The binder covered a stretch of beta strands and their neighbouring loops on uL18, a protein of the bacterial large ribosomal subunit. This surface mixed exposed hydrophobic side chains with polar and basic ones, and the binder was an antibody Fv.

Target sequence: MNKKKRGRDRRKFRVRKKVAGSKERPRMSVFRSLNHMTVQFIDDDTGTTLAAVSTCEKDLASMKGRTACVGAKRVGELAAERAKAKGIEKVVFDRNGYRYHGRIKSLADAAREKGLQF

Starting Fv: VH: EVQLLESGGGLVQPGGSLRLSCAASGFTFSDYDMSWVRQAPGKGLEWVSAISGGGDKTYYADSVKGRFTISRDNSKNTLYLQMNSLRAEDTAVYYCAKLAMALDYWGQGTLVTVSS VL: DIQMTQSPSSLSASVGDRVTITCRASQSIYGNLNWYQQKPGKAPKLLIYAARMLQSGVPSRFSGSGSGTDFTLTISSLQPEDFATYYCQQFINSPYSTFGQGTKVEIK

Computed backbone of the complex, before any changes:
């Protein structure tokens, strides 16, 4: 079992409170794979996605540094811009079991610098 | 525009070896991790192996670890799967797939039959 | 490790029906769930990634929901081209993954 797999396994055994968003304070849900990141702003009351960013998008798929923290910073900036364009300023951050460091931290820090509150 | 074309499948006896190839085009090959996924006749999908874009990290399902070796040649835009010590349960259609957030593009598959 | 169980294993439906397929993980995978469609003799096609994200080119009648252990793929109004087998895939520790056993959607 590799280092990342074991780390995720340990985190999944901890008791966690369910994170939920609303239209007024959507859930900012972040996912990563080895090569990509996706951010969704979710209204859990209606089950709808209000805004999203994915590095799978045409303009982001070939950006320099996509798989590194500098790419995660760009994703966080764009996520904040799109959220604010939809009137979203306050969110609940959902890291989906990933540790708060590396790409996840870079994304979150950039979103905060662009004005998202969480 | 993304195209993946597997080749190298065929009939082989138990204990034998085969090497599968997957020719890729329509994307910057070295930027993407690649996977092999197999499907036994009439059965579901089983993840087999993956390799990082640079080729420096490899991953295997327990069922093939030690017998199969994934590799890539980025100068030829080609993914490989070396299959050794083949068993009847390895009989399947083998797909190569491009890995983004998920397996977003798949080849047509190549059939490997392991039988005496 | 993580087992993925789909329900039902098969179903019959008519064009225009709302179809719901479920996928259950043996332990929490948060939102790390993908859905694929496979027609006979063809390779699988990605429909949805990260539980809810619609892949480019996939019709909006497909949607995904769920988090934790329970996930749903919904086809809001079944079309003739949607008769296929559907697979979920957990991806919590990418690139390691496991697939569900499949759900076959047939013409009633």
């Amino acid at each position: 079992m590799n280092k990342k797999k074991r780390g995720r396994d340990r985190r999944k055994f901890r008791v966690r409170k369910k994170v939920a968003g609303s239209k007024e304070r959507p859930r900012m849900s972040v996912f990563r794979s080895l090569n990509h990141m996706t951010v969704q702003f979710i209204d859990d009351d209606t089950g709808t996605t209000l805004a999203a960013v994915s590095t799978c998008e045409k303009d982001l798929a070939s950006m320099k540094g996509r798989t590194a923290c500098v790419g995660a910073k760009r994703v966080g900036e764009l996520a904040a811009e799109r959220a604010k364009a939809k009137g979203i300023e306050k969110v609940v951050f959902d890291r989906n079991g990933y540790r708060y460091h590396g790409r996840i931290k870079s994304l979150a820090d950039a979103a905060r610098e662009k004005g998202l509150q969480f | 525009e993304v195209q993946l074309l597997e080749s190298g499948g065929g009939l082989v006896q138990p204990g034998g070896s085969l090497r599968l190839s997957c020719a890729a085009s329509g994307f910057t090959f070295s930027d993407y991790d690649m996977s092999w996924v197999r499907q036994a006749p009439g059965k579901g999908l089983e993840w087999v192996s993956a390799i990082s874009g640079g080729g420096d990290k490899t991953y295997y399902a327990d069922s093939v670890k030690g017998r199969f070796t994934i590799s890539r040649d980025n100068s030829k835009n080609t993914l490989y799967l070396q299959m050794n010590s083949l068993r009847a349960e390895d009989t399947a259609v083998y797909y190569c797939a491009k890995l983004a957030m998920a397996l977003d593009y798949w080849g047509q598959g190549t059939l490997v039959t392991v039988s005496s | 490790d993580i087992q993925m169980t789909q329900s039902p294993s098969s179903l019959s439906a008519s064009v225009g029906d709302r179809v719901t397929i479920t996928c259950r993980a043996s332990q929490s995978i948060y939102g790390n769930l993908n859905w694929y469609q496979q027609k006979p003799g063809k390779a699988p096609k990605l429909l949805i990634y990260a539980a809810r994200m619609l892949q480019s080119g996939v019709p909006s009648r497909f949607s995904g929901s769920g988090s934790g252990t329970d996930f749903t793929l919904t086809i809001s109004s079944l079309q003739p081209e949607d008769f296929a087998t559907y697979y979920c895939q957990q991806f919590i520790n990418s690139p390691y993954s496991t697939f569900g056993q499949g759900t076959k959607v047939e013409i009633k």

Every structure and binding outcome here came from computation, and none was measured. Binder residues carry HC (heavy chain) or LC (light chain), while residues without a prefix belong to the target. Numbering runs sequentially along each chain, without an antibody numbering scheme.

## Mutant 1: LC N93Y and Y96R

With LC N93Y and Y96R in CDR-L3, predicted affinity was neither raised nor lowered appreciably. LC Asn93 had rested against Lys5, and the tyrosine instead hydrogen-bonded to Asp9. LC Tyr96 had only grazed Asn2 and Lys5, and the arginine found no lasting partner. Trading contacts near the target's N-terminus apparently mattered little, and the starting design remained the running best.

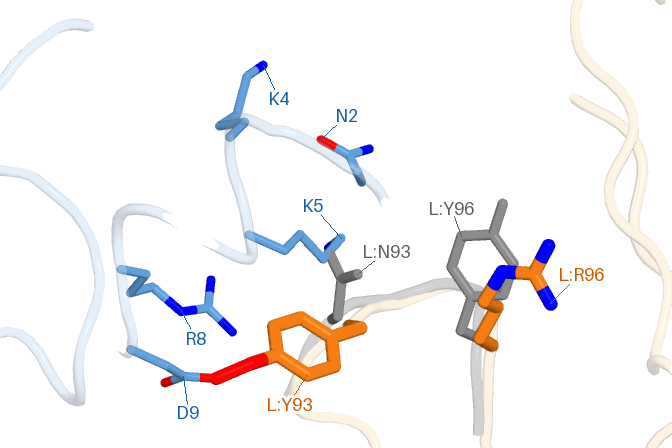
LC N93Y and Y96R near Asn2, Lys5 and Asp9, with old side chains in gray, new ones in orange and target residues in blue. These views use one predicted model apiece and draw its polar contacts as dashes; the text goes by what most predictions agree on, which may be fewer bonds.

## Mutant 2: LC Y30F and M53S

The LC Y30F and M53S form was predicted to perform better than the running best. In CDR-L1, LC Tyr30 had lain against Arg16, Asn96 and Gly97, and phenylalanine kept Asn96 and Gly97. In CDR-L2, LC Met53 had packed on Thr38, Gln40 and Ala52, whereas serine hydrogen-bonded to Gln40.

Nearby, the LC Gly31 backbone gained a hydrogen bond to Asn96 and LC Arg52 settled against Gln40, although HC Asp31 lost its backbone bond to Arg66. A small hydroxyl may have suited the Gln40 amide, but neither replacement was tested alone. Both were carried forward.

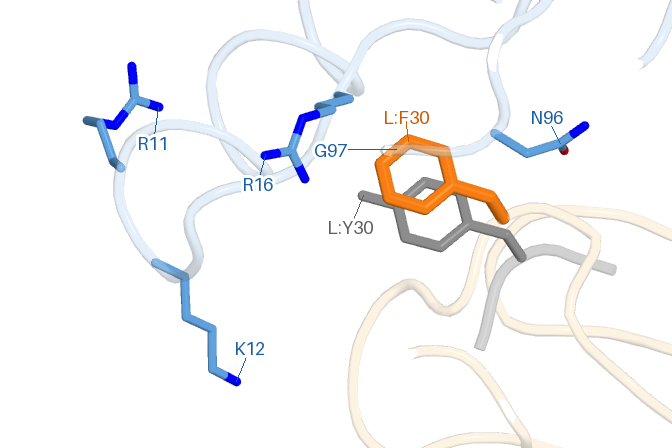
LC Y30F beside Arg16, Asn96 and Gly97.

## Mutant 3: LC R52Q

Grafting LC R52Q onto the running best loosened its predicted grip. LC Arg52 had packed on Gln40 and Ile42 and hydrogen-bonded to the Gly47 backbone, despite sitting close to the like-charged Arg27. Glutamine removed that repulsion, bonded to Arg27 and kept Ile42.

However, the pose shifted. HC Asp31 gained a salt bridge to Arg66, but HC Met101 left Cys56, and hydrogen bonds from LC Tyr49 to Ser54 and from the LC Ala50 backbone to Gln40 disappeared. The local improvement seemingly cost more elsewhere, and arginine stayed.

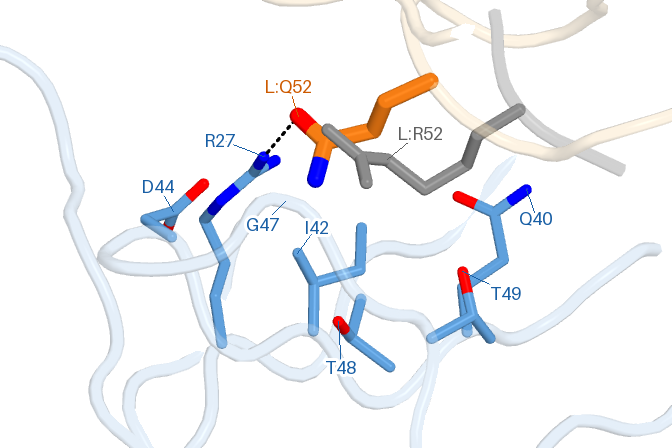
LC R52Q among Arg27, Gln40, Ile42 and Gly47.

## Mutant 4: LC G31P and N32I

The predicted effect of LC G31P and N32I was a large drop in target engagement. LC Gly31 had made a backbone hydrogen bond to Asn96. LC Asn32 had packed on Phe31 while bonding to Tyr98 and the Asn96 backbone.

The mutant could not be placed reliably, so its contacts were unknown. Proline restricts the backbone and isoleucine has no polar side-chain atoms, so either could have disrupted this network.

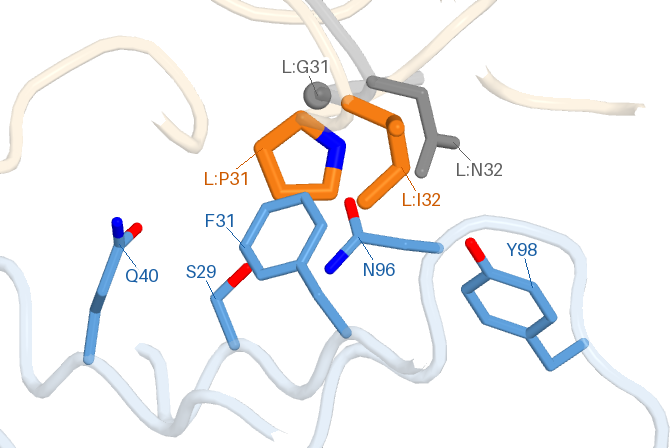
LC G31P and N32I, laid onto the earlier pose, near Phe31, Asn96 and Tyr98.

## Mutant 5: HC D31Y and Y59D

Introducing HC D31Y and Y59D sharply lowered predicted binding. HC Asp31 in CDR-H1 had only brushed Asn35 and Arg66, while HC Tyr59 in CDR-H2 had leaned on Leu34. No trustworthy pose emerged. A carboxylate is a poor partner for leucine, which offered one explanation, but the added bulk and lost charge near Arg66 could also have hurt.

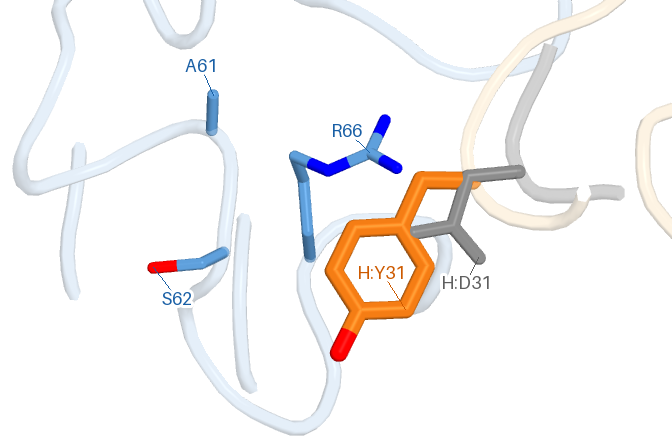
HC D31Y near Ala61, Ser62 and Arg66.

## Mutant 6: HC D33W and LC N32S

For HC D33W with LC N32S, the predicted advantage went to the running best by a wide margin. HC Asp33 had touched Leu34 and hydrogen-bonded to Asn35, while LC Asn32 had engaged Phe31, Asn96 and Tyr98. The binding mode became uncertain. Tryptophan may have been too large for the first site, or serine too short for the second.

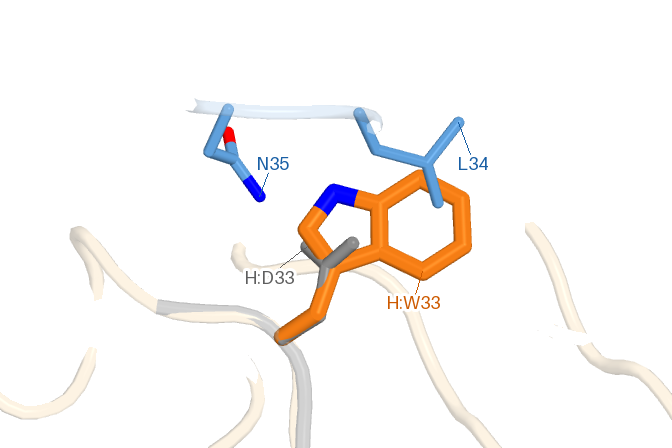
HC D33W, superimposed on the earlier pose, beside Leu34 and Asn35.

## Mutant 7: HC Y59L and LC A50S

With HC Y59L and LC A50S, predicted affinity fell far below that of the running best. HC Tyr59 had covered Leu34, and LC Ala50 had packed on Phe31 with its backbone bonded to Gln40. These replacements looked mild, yet the mutant had no dependable pose. Leucine may have lacked the ring's reach, or a hydroxyl may have sat badly against Phe31.

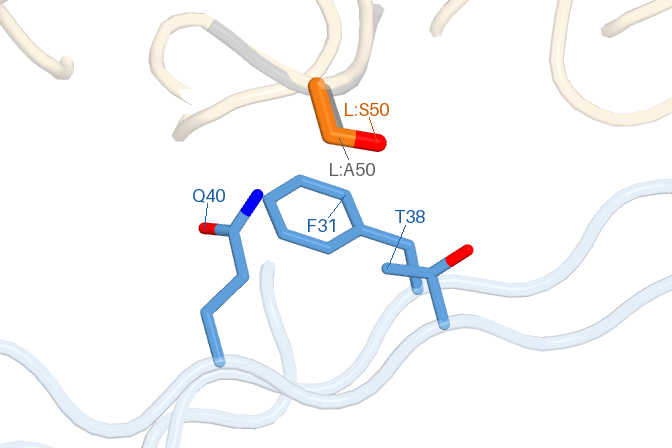
LC A50S, overlaid on the earlier pose, near Phe31, Thr38 and Gln40.

## Mutant 8: LC F30R and N32Y

The LC F30R and N32Y form performed worse than the running best in the prediction. Where LC Phe30 had packed on Asn96 and Gly97, arginine lay against Asn96 and Arg16, bringing positive charges together. LC Tyr32 still touched Phe31, Asn96 and Tyr98, but without the asparagine's hydrogen bonds.

The LC Gly31 bond to Asn96 also went, while LC Ser94 gained contact with Ser33. Repulsion and lost hydrogen bonding were both plausible causes.

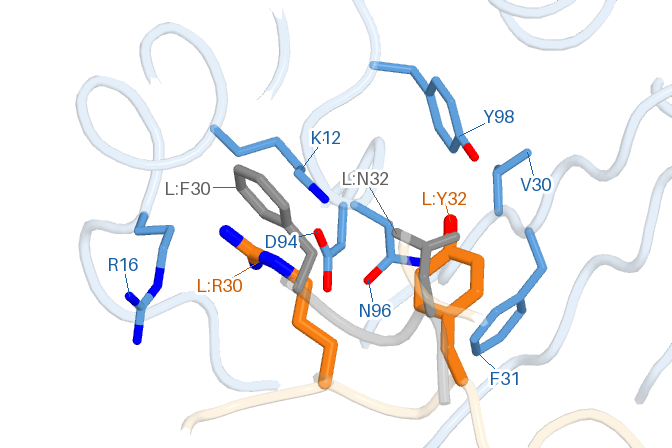
LC F30R and N32Y near Arg16, Phe31, Asn96 and Tyr98.

## Mutant 9: LC F30D and Y49S

Adding LC F30D and Y49S greatly weakened the predicted grip. LC Phe30 had rested on Asn96 and Gly97, and the framework residue LC Tyr49 had packed on Thr38 and bonded to Ser54. Aspartate might have been expected to suit nearby Arg16, but no credible complex resulted. Serine probably left Thr38 uncovered, although the aspartate could not be cleared of blame.

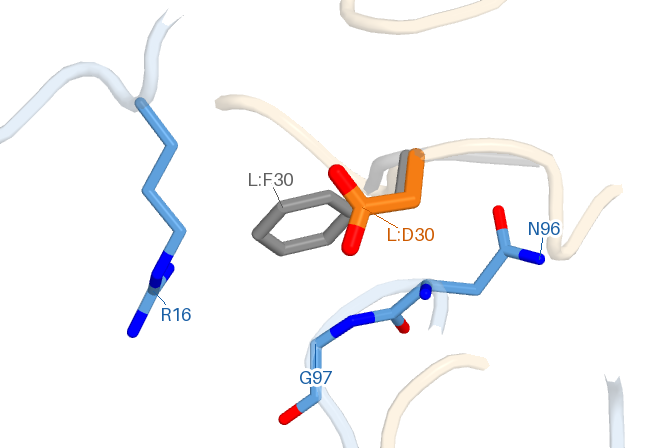
LC F30D, placed on the earlier pose, beside Arg16, Asn96 and Gly97.

## Mutant 10: HC D33N and A100P

Under HC D33N and A100P, modelled target engagement was greatly reduced. HC Asp33 had contacted Leu34 and Asn35. In CDR-H3, HC Ala100 had touched His36 and made a backbone hydrogen bond to Ser33. The mutant's placement was unresolved. Proline could have distorted CDR-H3, while asparagine would have changed the charge and hydrogen-bonding pattern facing Asn35.

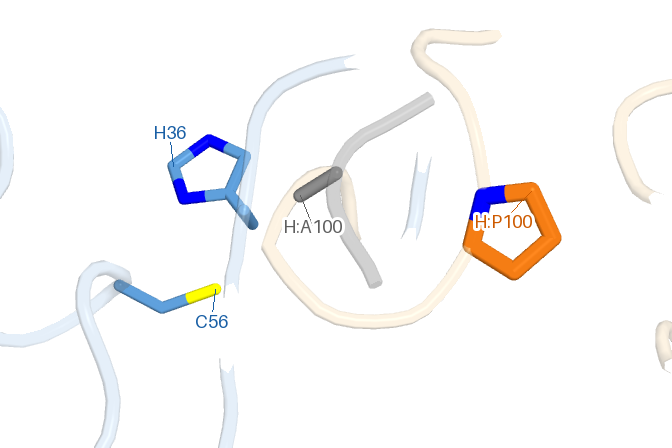
HC A100P, laid onto the earlier pose, near His36 and Cys56.

## Mutant 11: HC G53E and LC Y49W

Introducing HC G53E and LC Y49W raised predicted binding. HC Gly53 in CDR-H2 had had no lasting contact, whereas glutamate reached Asn35 and formed a salt bridge with Arg66. LC Trp49 kept the tyrosine's packing on Thr38 but not its bond to Ser54.

The HC Asp31 backbone gained hydrogen bonds to His36 and Arg66, and HC Asp33 gained one to the Asn35 backbone. Meanwhile, HC Met101 left Cys56, and LC Ala50 and LC Arg52 let go of Gln40. Pairing an acid with Arg66 was an attractive explanation, though the tryptophan may have contributed. This mutant became the running best.

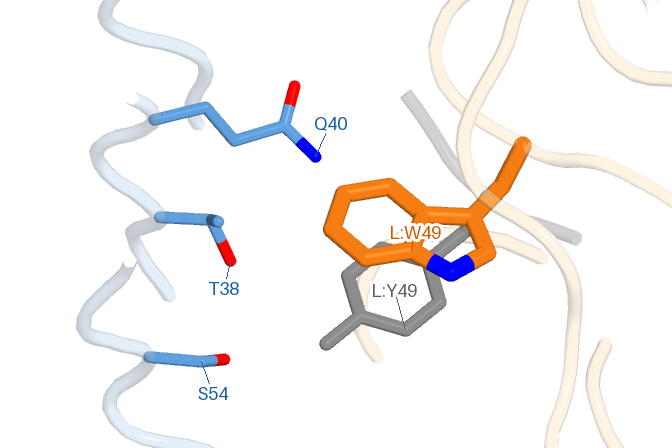
LC Y49W beside Thr38, Gln40 and Ser54.

## Mutant 12: HC A100L and LC F91G

HC A100L with LC F91G left the predicted advantage with the running best. HC Leu100 preserved the alanine's backbone bond to Ser33 and added packing on His36 and Cys56. LC position 91 had no persistent target contact before or after.

However, backbone-mediated bonds from HC Asp31 to Arg66 and HC Asp33 to Asn35 were lost. The leucine may have nudged CDR-H1 away, or removing the phenylalanine may have undermined the Fv's own packing.

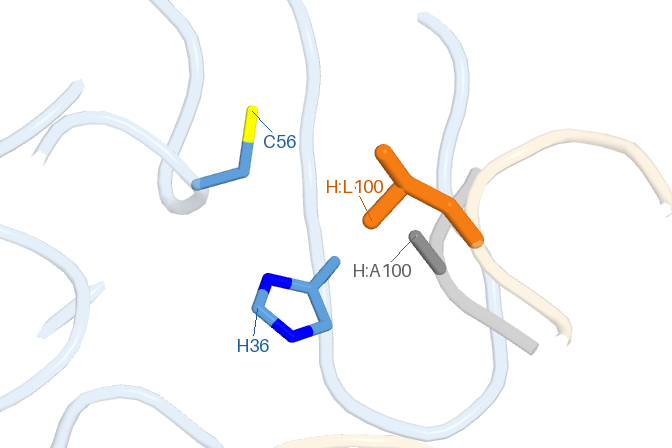
HC A100L next to His36 and Cys56.

## Mutant 13: LC F30G and N32A

With LC F30G and N32A, predicted affinity dropped steeply. In the running best, LC Phe30 had touched Arg16, Asn96 and Gly97, and LC Asn32 had held Phe31, Asn96 and Tyr98. No convincing pose survived. The pair removed a ring and a hydrogen-bonding amide at once, so this mutant alone could not show which mattered.

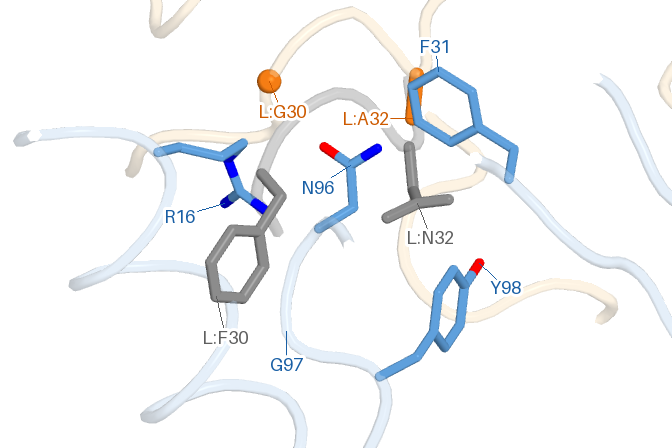
LC F30G and N32A near Arg16, Phe31, Asn96, Gly97 and Tyr98.

## Mutant 14: LC R52L

The LC R52L form was predicted to perform on a par with the running best. LC Arg52 had packed on Ile42 and bonded to Thr49 and the Gly47 backbone. Leucine retained only Ile42, while HC Met101 gained contact with Ser33.

The arginine's charge and hydrogen bonds therefore looked dispensable. Glutamine had also touched Ile42 in an earlier background and fared worse, so hydrophobic character may have been what compensated. Arginine was kept.

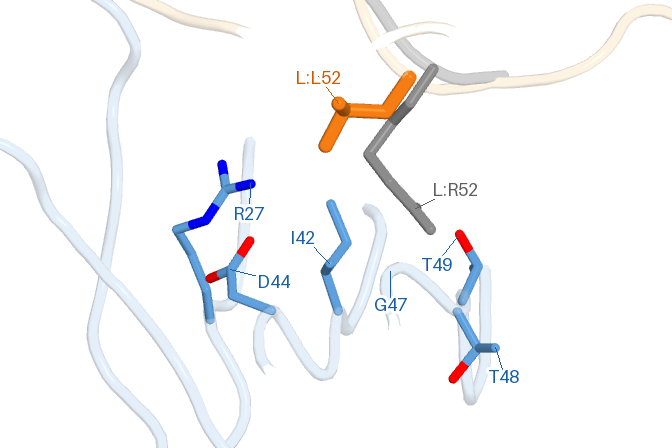
LC R52L among Arg27, Ile42, Gly47 and Thr49.

## Mutant 15: LC F30G

Grafting LC F30G alone onto the running best improved its predicted grip. The phenylalanine's contacts with Arg16, Asn96 and Gly97 gave way to a faint touch on Asn96, while LC Asn32 gained packing on Tyr98. Less bulk or more flexibility may have let CDR-L1 seat better.

The glycine was carried forward. Because mutant 13 differed from this one only by LC N32A, that comparison also singled out LC Asn32 as important.

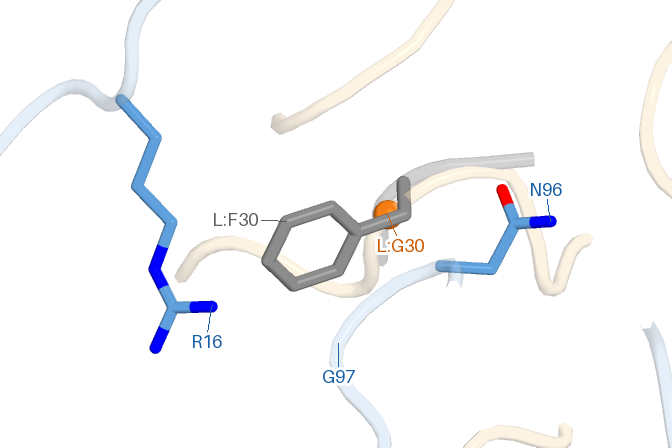
LC F30G beside Arg16, Asn96 and Gly97.

## Mutant 16: LC R52P and I92S

The computed effect of LC R52P and I92S was much weaker target engagement. LC Pro52 kept Ile42 but lost the arginine's bonds to Gly47 and Thr49. LC Ile92 had skimmed Asn96, Gly97 and Tyr98, whereas serine made a backbone bond to Arg8. LC Trp49 gained Gln40, and LC Asn32 stopped packing on Tyr98.

Leucine had shed the same bonds at LC position 52 without penalty, so proline's rigidity or the missing isoleucine beside Tyr98 seemed likelier causes.

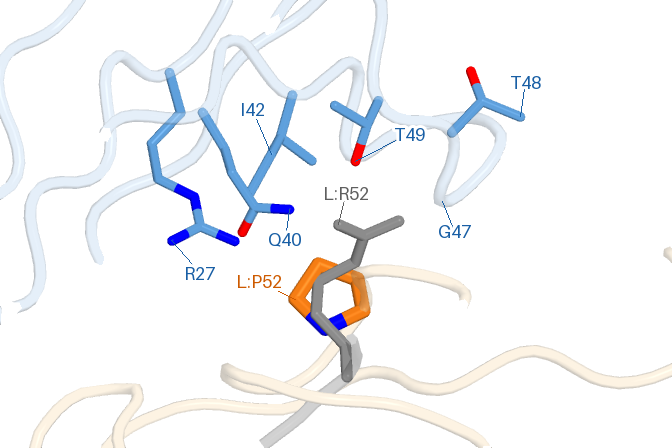
LC R52P near Ile42, Gly47 and Thr49.

## Mutant 17: HC M101I and LC R52N

Introducing HC M101I and LC R52N lowered predicted binding severely. HC Ile101 touched the same residues as the methionine: Phe31, Arg32, His36, Met37 and Thr38. LC Asn52 lost the arginine's hydrogen bonds and merely grazed Arg27 and Ile42. LC Trp49 gained Gln40 and LC Phe91 gained Phe31, but LC Ser94 lost its bond to the Leu34 backbone.

Poor coverage of Ile42 may have hurt, as may a branched side chain replacing flexible methionine. The contacts did not settle the question.

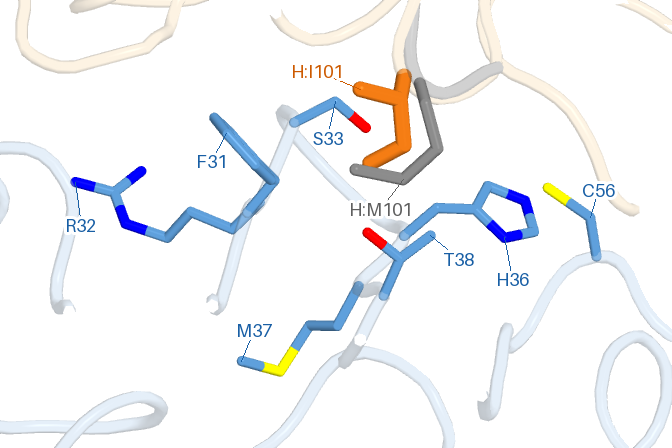
HC M101I among Phe31, Arg32, His36, Met37 and Thr38.

## The overall best and what the target favored

Mutant 15 was the overall best, carrying HC G53E with LC Y30G, Y49W and M53S. It was predicted to bind far better than the starting design, with a confidently modelled interface.

Final Fv: VH: EVQLLESGGGLVQPGGSLRLSCAASGFTFSDYDMSWVRQAPGKGLEWVSAISEGGDKTYYADSVKGRFTISRDNSKNTLYLQMNSLRAEDTAVYYCAKLAMALDYWGQGTLVTVSS VL: DIQMTQSPSSLSASVGDRVTITCRASQSIGGNLNWYQQKPGKAPKLLIWAARSLQSGVPSRFSGSGSGTDFTLTISSLQPEDFATYYCQQFINSPYSTFGQGTKVEIK

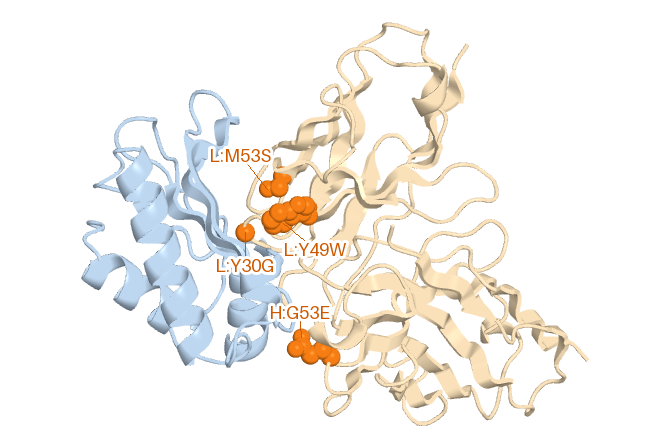
The whole final complex, with the target in pale blue, the binder in pale orange and side chains that differ from the start as orange spheres.

The predictions favored a hydrophobic centre surrounded by well-placed polar groups. HC Met101 lay across Phe31, Arg32 and His36 through Thr38, with small LC Ala50 on Phe31 and aromatic LC Trp49 on Thr38. HC Tyr59 and LC Pro95 covered Leu34. Replacements at these sites came only in pairs or not at all, so their individual requirements remained inferences.

The clearest preference was for LC Asn32, whose amide bonded to Tyr98 and the Asn96 backbone, with glycines at LC positions 30 and 31 beside it. The predictions also favored designs with HC Asp33 at Asn35, small HC Ala100 at Ser33, an acid at HC position 53 facing Arg66, and a small hydroxyl at LC position 53 facing Gln40. Over Ile42, LC position 52 accepted arginine or leucine.

They argued against replacing LC Asn32, putting polar amides at LC position 52 and, less certainly, adding prolines to the contacting loops, removing the aromatics over Leu34 and Thr38, or placing positive charge beside Arg16. Extra contact was not worth pursuing when it came at the expense of the hydrogen bonds around Asn35, Asn96 and Tyr98.